Designing an antibody Fv against a Micromonospora flavin reductase

How can a protein grip a surface that is both highly charged and partly oily? This site on a flavin reductase from Micromonospora scatters arginines across its loops and helices, with prolines, leucines and aromatic rings between them. Covering an arginine strips water from its charged tip, a cost that polar partners must repay, while the nonpolar groups next to it call for a close fit in shape.

The target sequence was: MADAVIHAPTRPTWLCRACGSPWPCLTRKRQLKVLFQCDAVRMRRHLVRYLADASADLGESSTRQLTERLLGWCDRPLPRPP

The starting binder, an antibody Fv, was: VH: EVQLVQSGAELKKPGESLKISCKASGYTFTYFDIVWVRQMPGEGLEWMGSIDTQTSYTRYSLSFEGRVTFSVDKSTTTAYLQWSSLKVSDSAIYYCARFSPGPDINAPGDPWGQGTLVTVSS VL: DIVMTQSPSSLSASVGDRVTITCRASQSIYSEVNWYQQKPGKAPKVLIYADDFLQSGIPSRFSGSGSGSHFTLTISSLQPEDFATYYCQETFDSSSYTFGQGTKVEIK

Predicted starting complex, target first:
């Protein structure tokens, strides 16, 4: 665990509390990959249960985009830090 | 040191209002939720709800919705639990705790405040 | 609301015993159960979060497991400092985050 600052979301806005980017931000994606040891199936299962909350907070017209935002990164490599 | 320090014990009568506090220190207050938990004498823990300290968004458990109000003051890094009209059945210990917001799993319920004993009797 | 039912409600055990506490959810929640320890007159402290992650500073004799609607906390070799009350908590339904009723572990 290299990062002591947790990049957690705001409600109802779902922005990163630390950096203001749409949650999950790149830093939080890295944190979650470390925490789950890159187990994409387990990460998706953890995150998918919050999809309903995020959809309700942000509006149902964004459900496909929201699903991609919350889950689509789980099975892909992340950009390396500069 | 990360800590939550709650206000002191309260002795109140039914119908009175009350606001108790939970002062946070040692961390960035707006990065975590503050949650409230009730423990009635000799009983288990009851989830009351949470407040997003950055946006003031609240979620109350169904048992407590409409009965209590949560609030925060970012400038003093303090969370508040408030009743407009106390009942004898509100007599309990009330804990605040720092929680990662869902869907986050780091630091769940760490730390807890020391608890505030509220006694409501005629 | 999700009801979390712990079993047993209490138990007596000796130092060195293996202790297992179970928690059943009233519906399948798949995962996301925390475990807490509380000693008399003290605030609870987290032992296990998200089913099986061990909190920093908690001894490795504590472990969590389970999924769906059945979850367990295991203490592999009970120590004198482990006599306390233990609670599970579901963090699946953000409107309830329900605790179990507690399991008191007493010295035999």
């Amino acid at each position: 665990m290299a990062d002591a600052v947790i990049h957690a979301p705001t409600r109802p806005t779902w922005l990163c509390r630390a950096c203001g980017s749409p949650w999950p931000c790149l830093t939080r994606k890295r944190q979650l990959k470390v925490l789950f040891q890159c187990d994409a199936v387990r990460m998706r299962r953890h995150l998918v249960r919050y999809l309903a909350d995020a959809s309700a907070d942000l509006g149902e017209s964004s459900t496909r985009q929201l699903t991609e935002r919350l889950l689509g990164w789980c099975d892909r490599p992340l950009p390396r830090p500069p | 040191e990360v800590q939550l320090v709650q206000s002191g014990a309260e002795l109140k009568k039914p119908g009175e209002s009350l606001k108790i506090s939970c002062k946070a220190s040692g961390y960035t207050f707006t990065y975590f939720d503050i949650v409230w938990v009730r423990q009635m004498p000799g009983e288990g823990l009851e989830w009351m709800g949470s407040i997003d300290t950055q946006t003031s968004y609240t979620r109350y458990s169904l048992s407590f919705e409409g009965r209590v109000t949560f609030s925060v003051d970012k400038s003093t890094t303090t969370a508040y639990l408030q009743w407009s009209s106390l009942k004898v059945s509100d007599s309990a210990i009330y804990y605040c705790a720092r929680f990662s917001p869902g869907p986050d799993i780091n630091a769940p319920g760490d730390p807890w405040g020391q608890g505030t004993l509220v006694t409501v009797s005629s | 609301d999700i009801v979390m039912t712990q079993s047993p409600s209490s138990l007596s055990a000796s130092v060195g015993d293996r202790v297992t506490i179970t928690c059943r959810a009233s519906q399948s929640i798949y995962s996301e159960v925390n475990w807490y320890q509380q000693k008399p007159g003290k605030a609870p402290k987290v032992l296990i979060y998200a089913d099986d992650f061990l909190q920093s500073g908690i001894p490795s004799r504590f472990s969590g497991s389970g999924s769906g609607s059945h979850f367990t906390l295991t203490i592999s070799s009970l120590q004198p400092e482990d006599f306390a009350t233990y609670y599970c908590q579901e963090t699946f339904d953000s409107s309830s985050y329900t605790f179990g009723q507690g399991t008191k572990v007493e010295i035999k």

Residues are numbered sequentially along each chain, not by an antibody convention. All structures and binding changes described here were computed predictions rather than experimental observations. Each trial edited the running best, initially the starting Fv, and was compared with it.

Trial 1. Heavy-chain D33P was predicted to be strongly deleterious. The aspartate, in CDR-H1, had formed a salt bridge with target R17, and the variant could not be placed reliably on the target. Proline removes the charge and also restricts the backbone, so either a lost ion pair or a distorted loop could have been responsible. The edit was dropped.

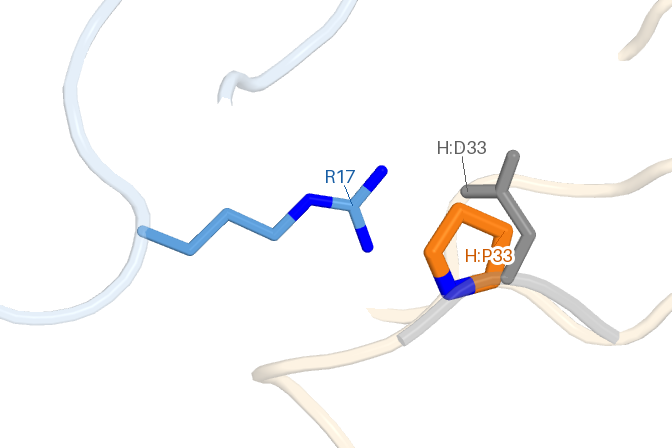
Heavy-chain D33P is overlaid on the earlier pose beside target R17, with the old side chain gray, the new one orange and the target blue. Here and below, any dashes link polar atoms that lie close in one sampled model; the discussion ignores those that don't recur across predictions.

Trial 2. Light-chain Y30L came out ahead in the prediction. The CDR-L1 tyrosine had rested against target R45, whereas the leucine only grazed target R45 and V48. A smaller nonpolar side chain may have been easier to accommodate beside this helix, but the contacts alone did not explain the gain. This variant became the running best.

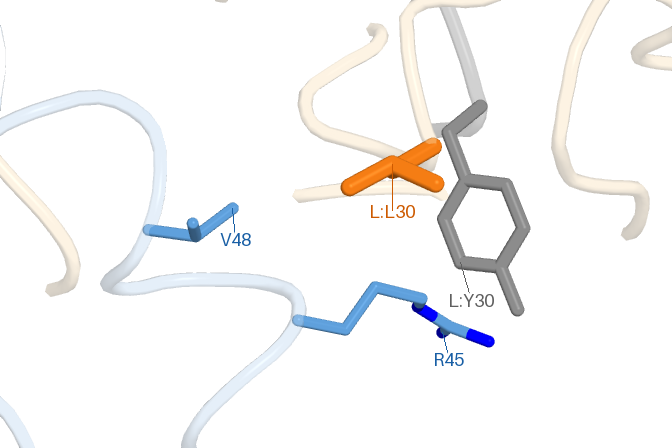
Light-chain Y30L is shown with target R45 and V48.

Trial 3. Heavy-chain Q54E and I105S, with light-chain D52E and F53L, gave a far poorer predicted binder. Heavy-chain Q54 had lain against target T10 and R17 and hydrogen-bonded to the R17 backbone, while heavy-chain I105 only brushed target R28. In CDR-L2, light-chain D52 had paired with target R42, and light-chain F53 had covered target L35, F36 and R42. No dependable complex emerged, and the loss could not be assigned to any one edit. All were discarded.

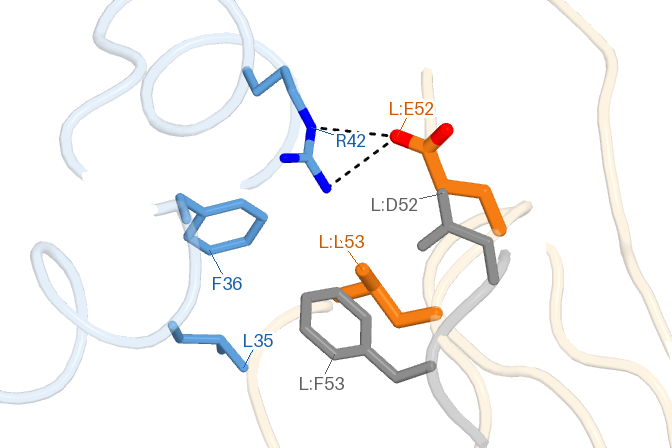
Light-chain F53L and D52E appear beside target L35, F36 and R42.

Trial 4. Heavy-chain T55L, Y57I and D104Y, with light-chain T91K, fell far behind in the prediction. Heavy-chain T55 had hydrogen-bonded to the backbone of target R11, heavy-chain Y57 to target D57, and the backbone of light-chain T91 to target R49. Heavy-chain D104 had made only glancing contacts. The variant's placement was uncertain, but removing hydroxyl groups and bringing a lysine near an arginine were both plausible costs. The running best stood.

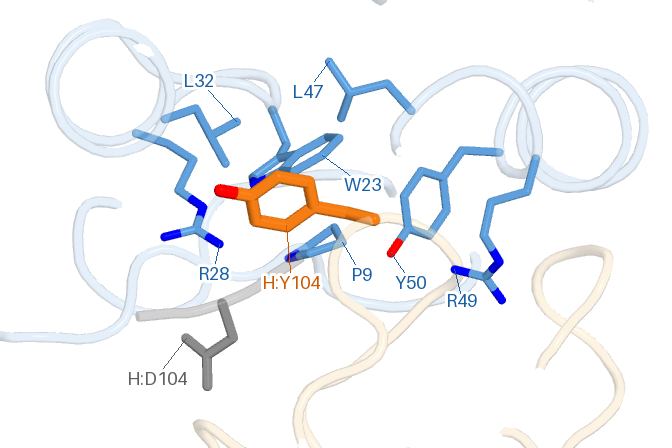
Heavy-chain D104Y is overlaid on the earlier pose among target residues including W23, R28, L32 and Y50.

Trial 5. Heavy-chain N106D was predicted to be deleterious and was not kept. The CDR-H3 asparagine had packed against target I6. The aspartate instead formed a salt bridge with target R28, and elsewhere light-chain E32 lost its packing against target H46. A new ion pair need not be a net gain: this one may not have repaid the lost packing and the cost of taking a charge out of water.

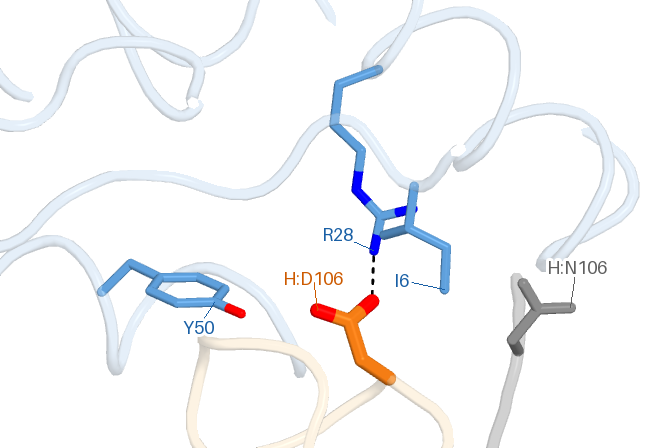
Heavy-chain N106D is shown with target I6, R28 and Y50, with the old binder overlaid on the new pose.

Trial 6. Light-chain D93S came out behind in the prediction. This CDR-L3 aspartate had no persistent partner on the target, and the serine scarcely reached target R49, so direct contacts offered little explanation. Weaker long-range attraction to the basic surface was one possibility. The running best was unchanged.

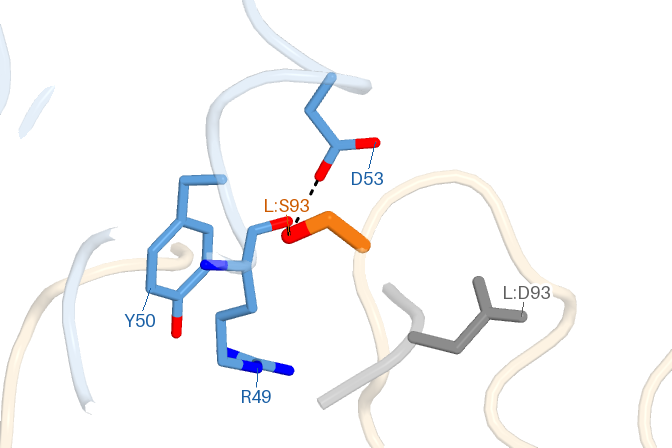
Light-chain D93S is drawn with target R49, Y50 and D53.

Trial 7. Heavy-chain Q54R together with light-chain S94A made a much poorer predicted binder, and neither edit was retained. The glutamine had contacted target T10 and R17, and the serine had hydrogen-bonded to target D53. Alanine lacks the hydroxyl for such a bond, and arginine would put positive charge near target R17. With no trustworthy structure for the variant, both explanations remained inferences.

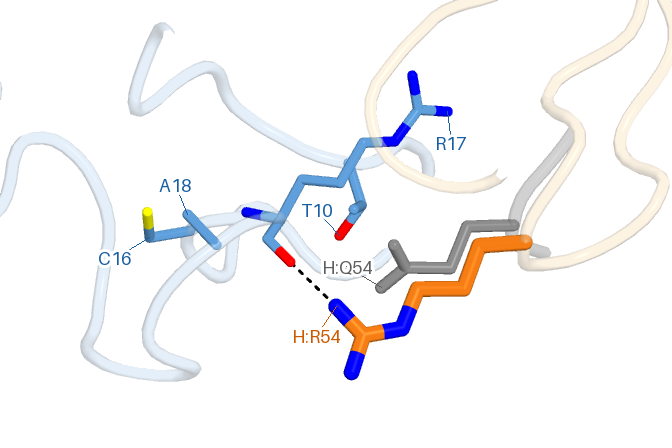
Heavy-chain Q54R appears with target T10, C16, R17 and A18.

Trial 8. Heavy-chain S100D and I105W were predicted to be highly deleterious as a pair. Both original CDR-H3 residues had touched the target only lightly, the serine at I6 and A8 and the isoleucine at R28. The variant had no well-defined binding position. Light contact does not guarantee spare room, and the added charge or bulk may have disturbed the loop. Both edits were set aside.

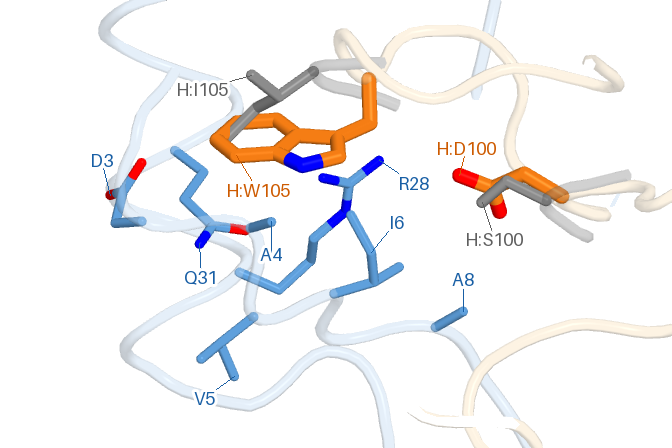
Heavy-chain I105W and S100D are shown among target residues including A4, I6, A8, R28 and Q31.

Trial 9. Heavy-chain Q54R, now alone, came out far behind in the prediction and was rejected. The glutamine's packing and its hydrogen bond to the target R17 backbone gave way to a faint contact with target T10. Heavy-chain Y31 also exchanged its packing against target R17 for a backbone hydrogen bond. A longer, positive side chain probably fitted poorly beside that arginine. This edit was sufficient to account for a large loss like that in trial 7, though the effect of light-chain S94A remained unknown.

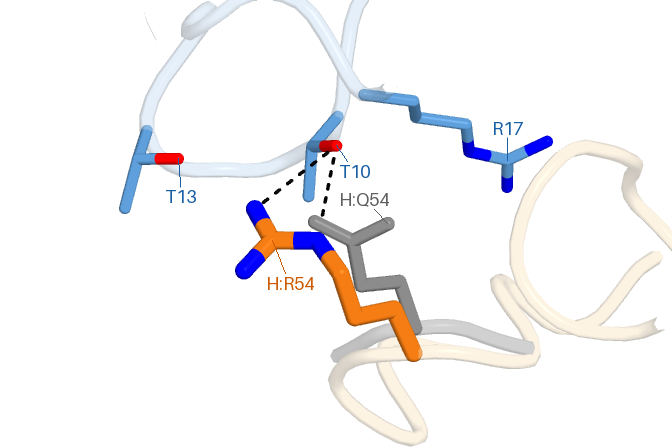
Heavy-chain Q54R is drawn beside target T10, T13 and R17.

Trial 10. With heavy-chain D52S and D104E, the Fv was a far poorer predicted binder. Heavy-chain D52 had both paired with target R17 and hydrogen-bonded to the target R11 backbone, whereas heavy-chain D104 had merely skimmed target I6, R28 and L35. Losing the acid beside target R17 seemed the likelier cause, but the edits were not separated and the complex could not be modelled with confidence. Neither was carried forward.

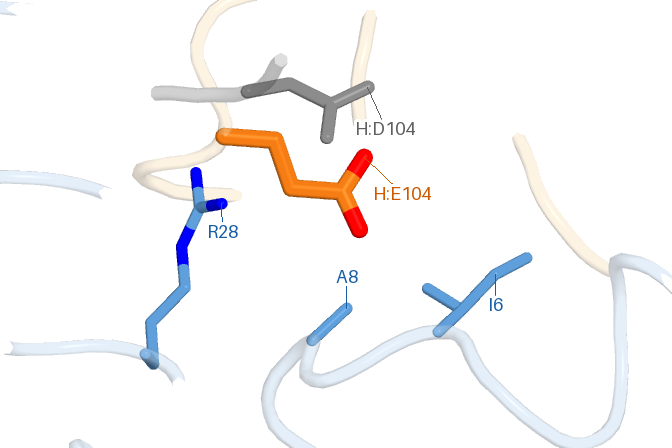
Heavy-chain D104E is shown with target I6, A8 and R28.

Trial 11. Light-chain F53Y and Y97F came out behind in the prediction and were dropped. Light-chain F53 had covered target L35, F36 and R42, but its replacement kept only a slight touch on R42, perhaps because a hydroxyl suited the oily patch poorly. At light-chain position 97, removing a hydroxyl removed a hydrogen bond to target R49. Heavy-chain F32 and Q54 also lost their hydrogen bonds to target R17, so the changes reached well beyond the edited residues.

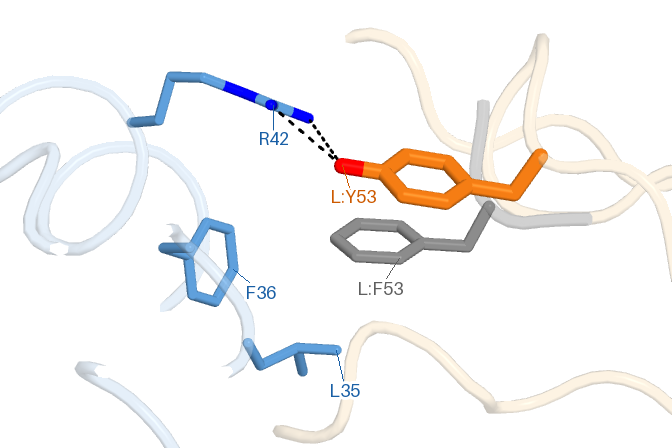
Light-chain F53Y appears with target L35, F36 and R42.

Trial 12. Heavy-chain Y57Q was predicted to be severely deleterious. The CDR-H2 tyrosine had lain against target R11 and P12 and hydrogen-bonded to target D57, and no reliable arrangement was found with glutamine. Glutamine can form hydrogen bonds but lacks the broad aromatic face that suits arginine and proline, which suggested that the ring mattered. The running best kept its tyrosine.

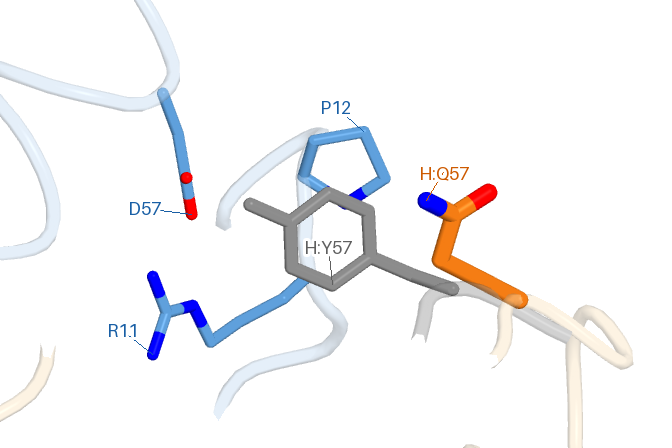
Heavy-chain Y57Q is drawn with target R11, P12 and D57.

Trial 13. Heavy-chain Y31D with light-chain Y97F fell far behind in the prediction. The heavy-chain tyrosine, in CDR-H1, had packed against target V5, R17 and A18, and the light-chain tyrosine had hydrogen-bonded to target R49. The variant's contacts were too uncertain to read. Any attraction between the new aspartate and target R17 apparently failed to offset the combined losses, and both edits were discarded.

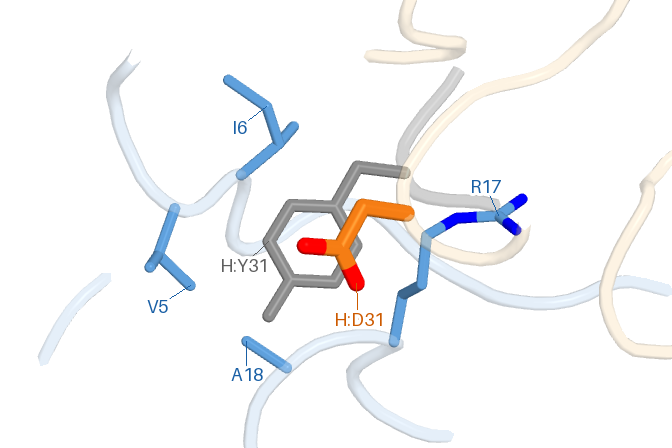
Heavy-chain Y31D is shown beside target V5, I6, R17 and A18.

Trial 14. Light-chain D51F and F53Y produced a much poorer predicted binder, leaving the running best in place. The aspartate had sat at the fringe of target R45 and H46, while light-chain F53 had covered target L35, F36 and R42. No credible complex was obtained. Replacing an acid with a bulky ring near a basic helix may have hurt. Light-chain F53Y had again appeared in a losing variant, but never alone.

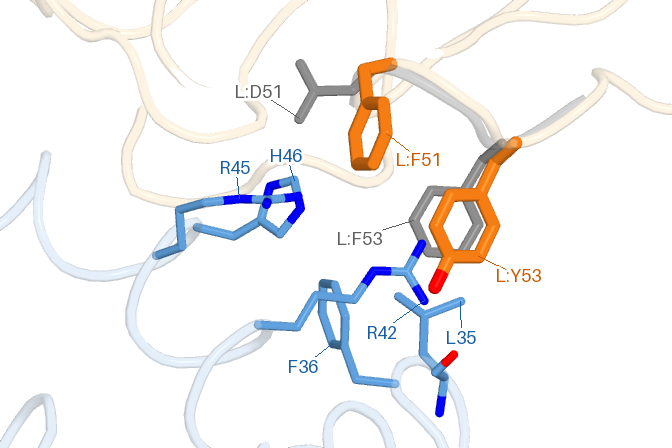
Light-chain F53Y and D51F are overlaid on the earlier pose with target L35, F36, R42, R45 and H46.

Trial 15. Heavy-chain Y31Q was predicted to be strongly deleterious and was not retained. The glutamine packed against target I6 instead of V5, R17 and A18. Heavy-chain F32 and Q54 lost their hydrogen bonds to target R17, and a new bond from light-chain T91 to target R49 did not compensate. Together with trial 13, this suggested that the tyrosine helped organize the contacts around target R17.

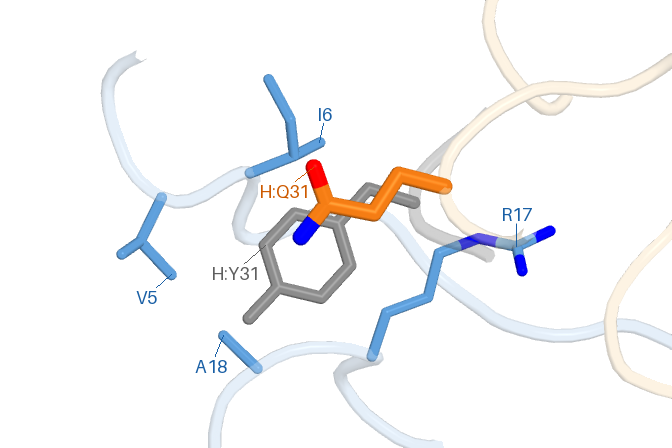
Heavy-chain Y31Q appears with target V5, I6, R17 and A18.

Trial 16. Heavy-chain I105P with light-chain D93S was predicted to be beneficial. The proline traded a faint contact with target R28 for one with target L35, and light-chain position 93 still had no lasting partner. The gains lay nearby in CDR-H3, where the heavy-chain P101 backbone hydrogen-bonded to target Y50 and heavy-chain P103 packed against target F36. Since the serine edit alone had come out behind in trial 6, the proline was the likely source of the benefit, perhaps by shaping the loop. Both edits entered the running best.

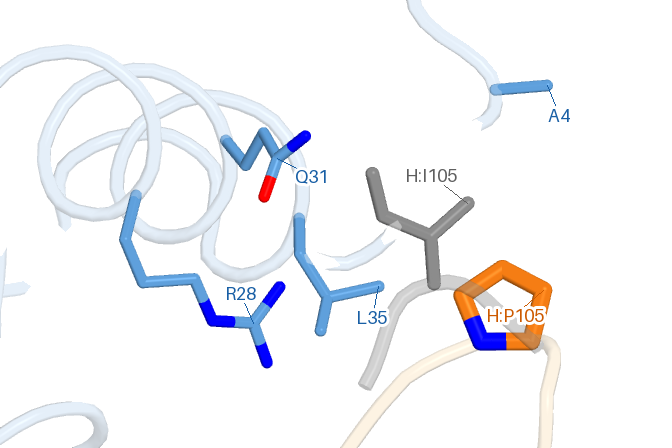
Heavy-chain I105P is drawn with target A4, R28, Q31 and L35.

Trial 17. Heavy-chain F32E, Y57W and D104S, with light-chain A50N, gave a better predicted binder. Heavy-chain position 32 exchanged a backbone hydrogen bond to target R17 for packing against target I6. The tryptophan kept a ring against target R11 and P12 but lacked the bond to target D57. Heavy-chain D104, which by then formed a salt bridge with target R28, gave way to a loosely touching serine, and light-chain N50 met target H46 more fully than alanine had. Heavy-chain P101 and P103 gained packing against target R17 and H46, respectively, while some packing in CDR-H1 and CDR-H2 was lost. No single edit could be credited, and all were carried forward.

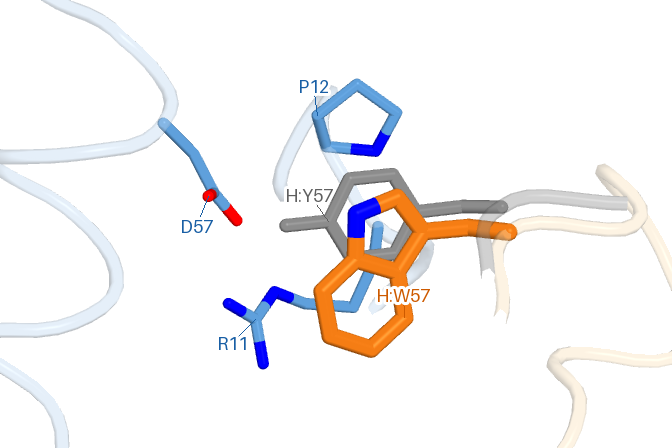
Heavy-chain Y57W is shown with target R11, P12 and D57.

Trial 18. Heavy-chain W57Y and P105I, both returns to starting residues, came out behind in the prediction. The tyrosine kept the packing against target R11 and P12 and added a hydrogen bond to R11. The isoleucine reached target I6 and L35 as well as A4 and Q31, which the proline had contacted, and heavy-chain Y31 shifted from target I6 to V5. These richer contacts did not explain the loss, which may have reflected a smaller ring or a more flexible loop. The reversions were dropped.

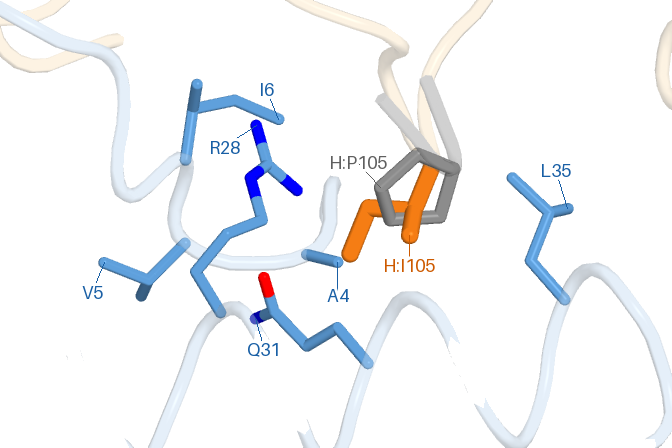
Heavy-chain P105I appears among target residues including A4, I6, Q31 and L35.

The overall best was the design from trial 17, a far better predicted binder than the start, with a confidently modelled interface. It carried heavy-chain F32E, Y57W, D104S and I105P, and light-chain Y30L, A50N and D93S.

Its sequence was: VH: EVQLVQSGAELKKPGESLKISCKASGYTFTYEDIVWVRQMPGEGLEWMGSIDTQTSWTRYSLSFEGRVTFSVDKSTTTAYLQWSSLKVSDSAIYYCARFSPGPSPNAPGDPWGQGTLVTVSS VL: DIVMTQSPSSLSASVGDRVTITCRASQSILSEVNWYQQKPGKAPKVLIYNDDFLQSGIPSRFSGSGSGSHFTLTISSLQPEDFATYYCQETFSSSSYTFGQGTKVEIK

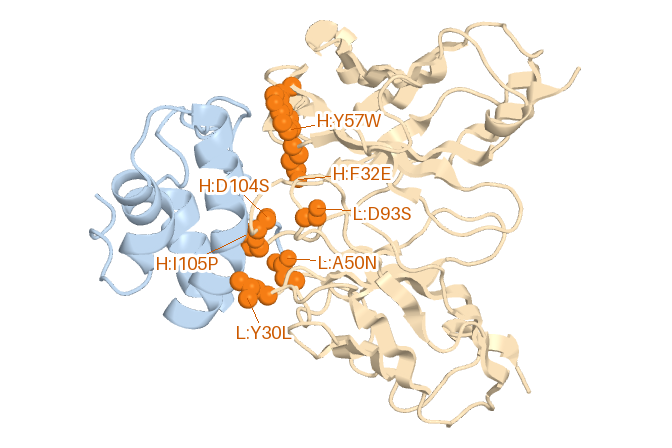
The whole final complex is shown with the target pale blue, the binder pale orange and the side chains that differ from the start as orange spheres.

What, then, did this target want from a binder? The predictions favored surrounding target R17 with acids at heavy-chain positions 33 and 52, an aromatic ring at heavy-chain 31 and a neutral amide at heavy-chain 54. They also favored an aromatic face at heavy-chain 57, against target R11 and P12, and a proline-rich CDR-H3. In that loop, heavy-chain P103 nestled among target W23, H46, L47 and Y50, and heavy-chain P105 probably helped set the shape.

Along the target helices, the favored design placed light-chain L30 against target R45, the polar light-chain E32 and N50 against target H46, and light-chain F92 against target R49. An acid at light-chain 52 paired with target R42, and a nonpolar ring at light-chain 53 covered target L35 and F36. Of these light-chain choices, only the leucine was tested alone.

The predictions argued against adding positive charge beside target R17, removing its acidic partners, or replacing the rings at heavy-chain 31 and 57 with smaller polar side chains. Nor did they reward every salt bridge, since a variant that gained one with target R28 fell behind and a variant that gave one up came out ahead. On this arginine-rich surface, they favored a few well-placed acids supported by aromatic packing and a well-fitting loop.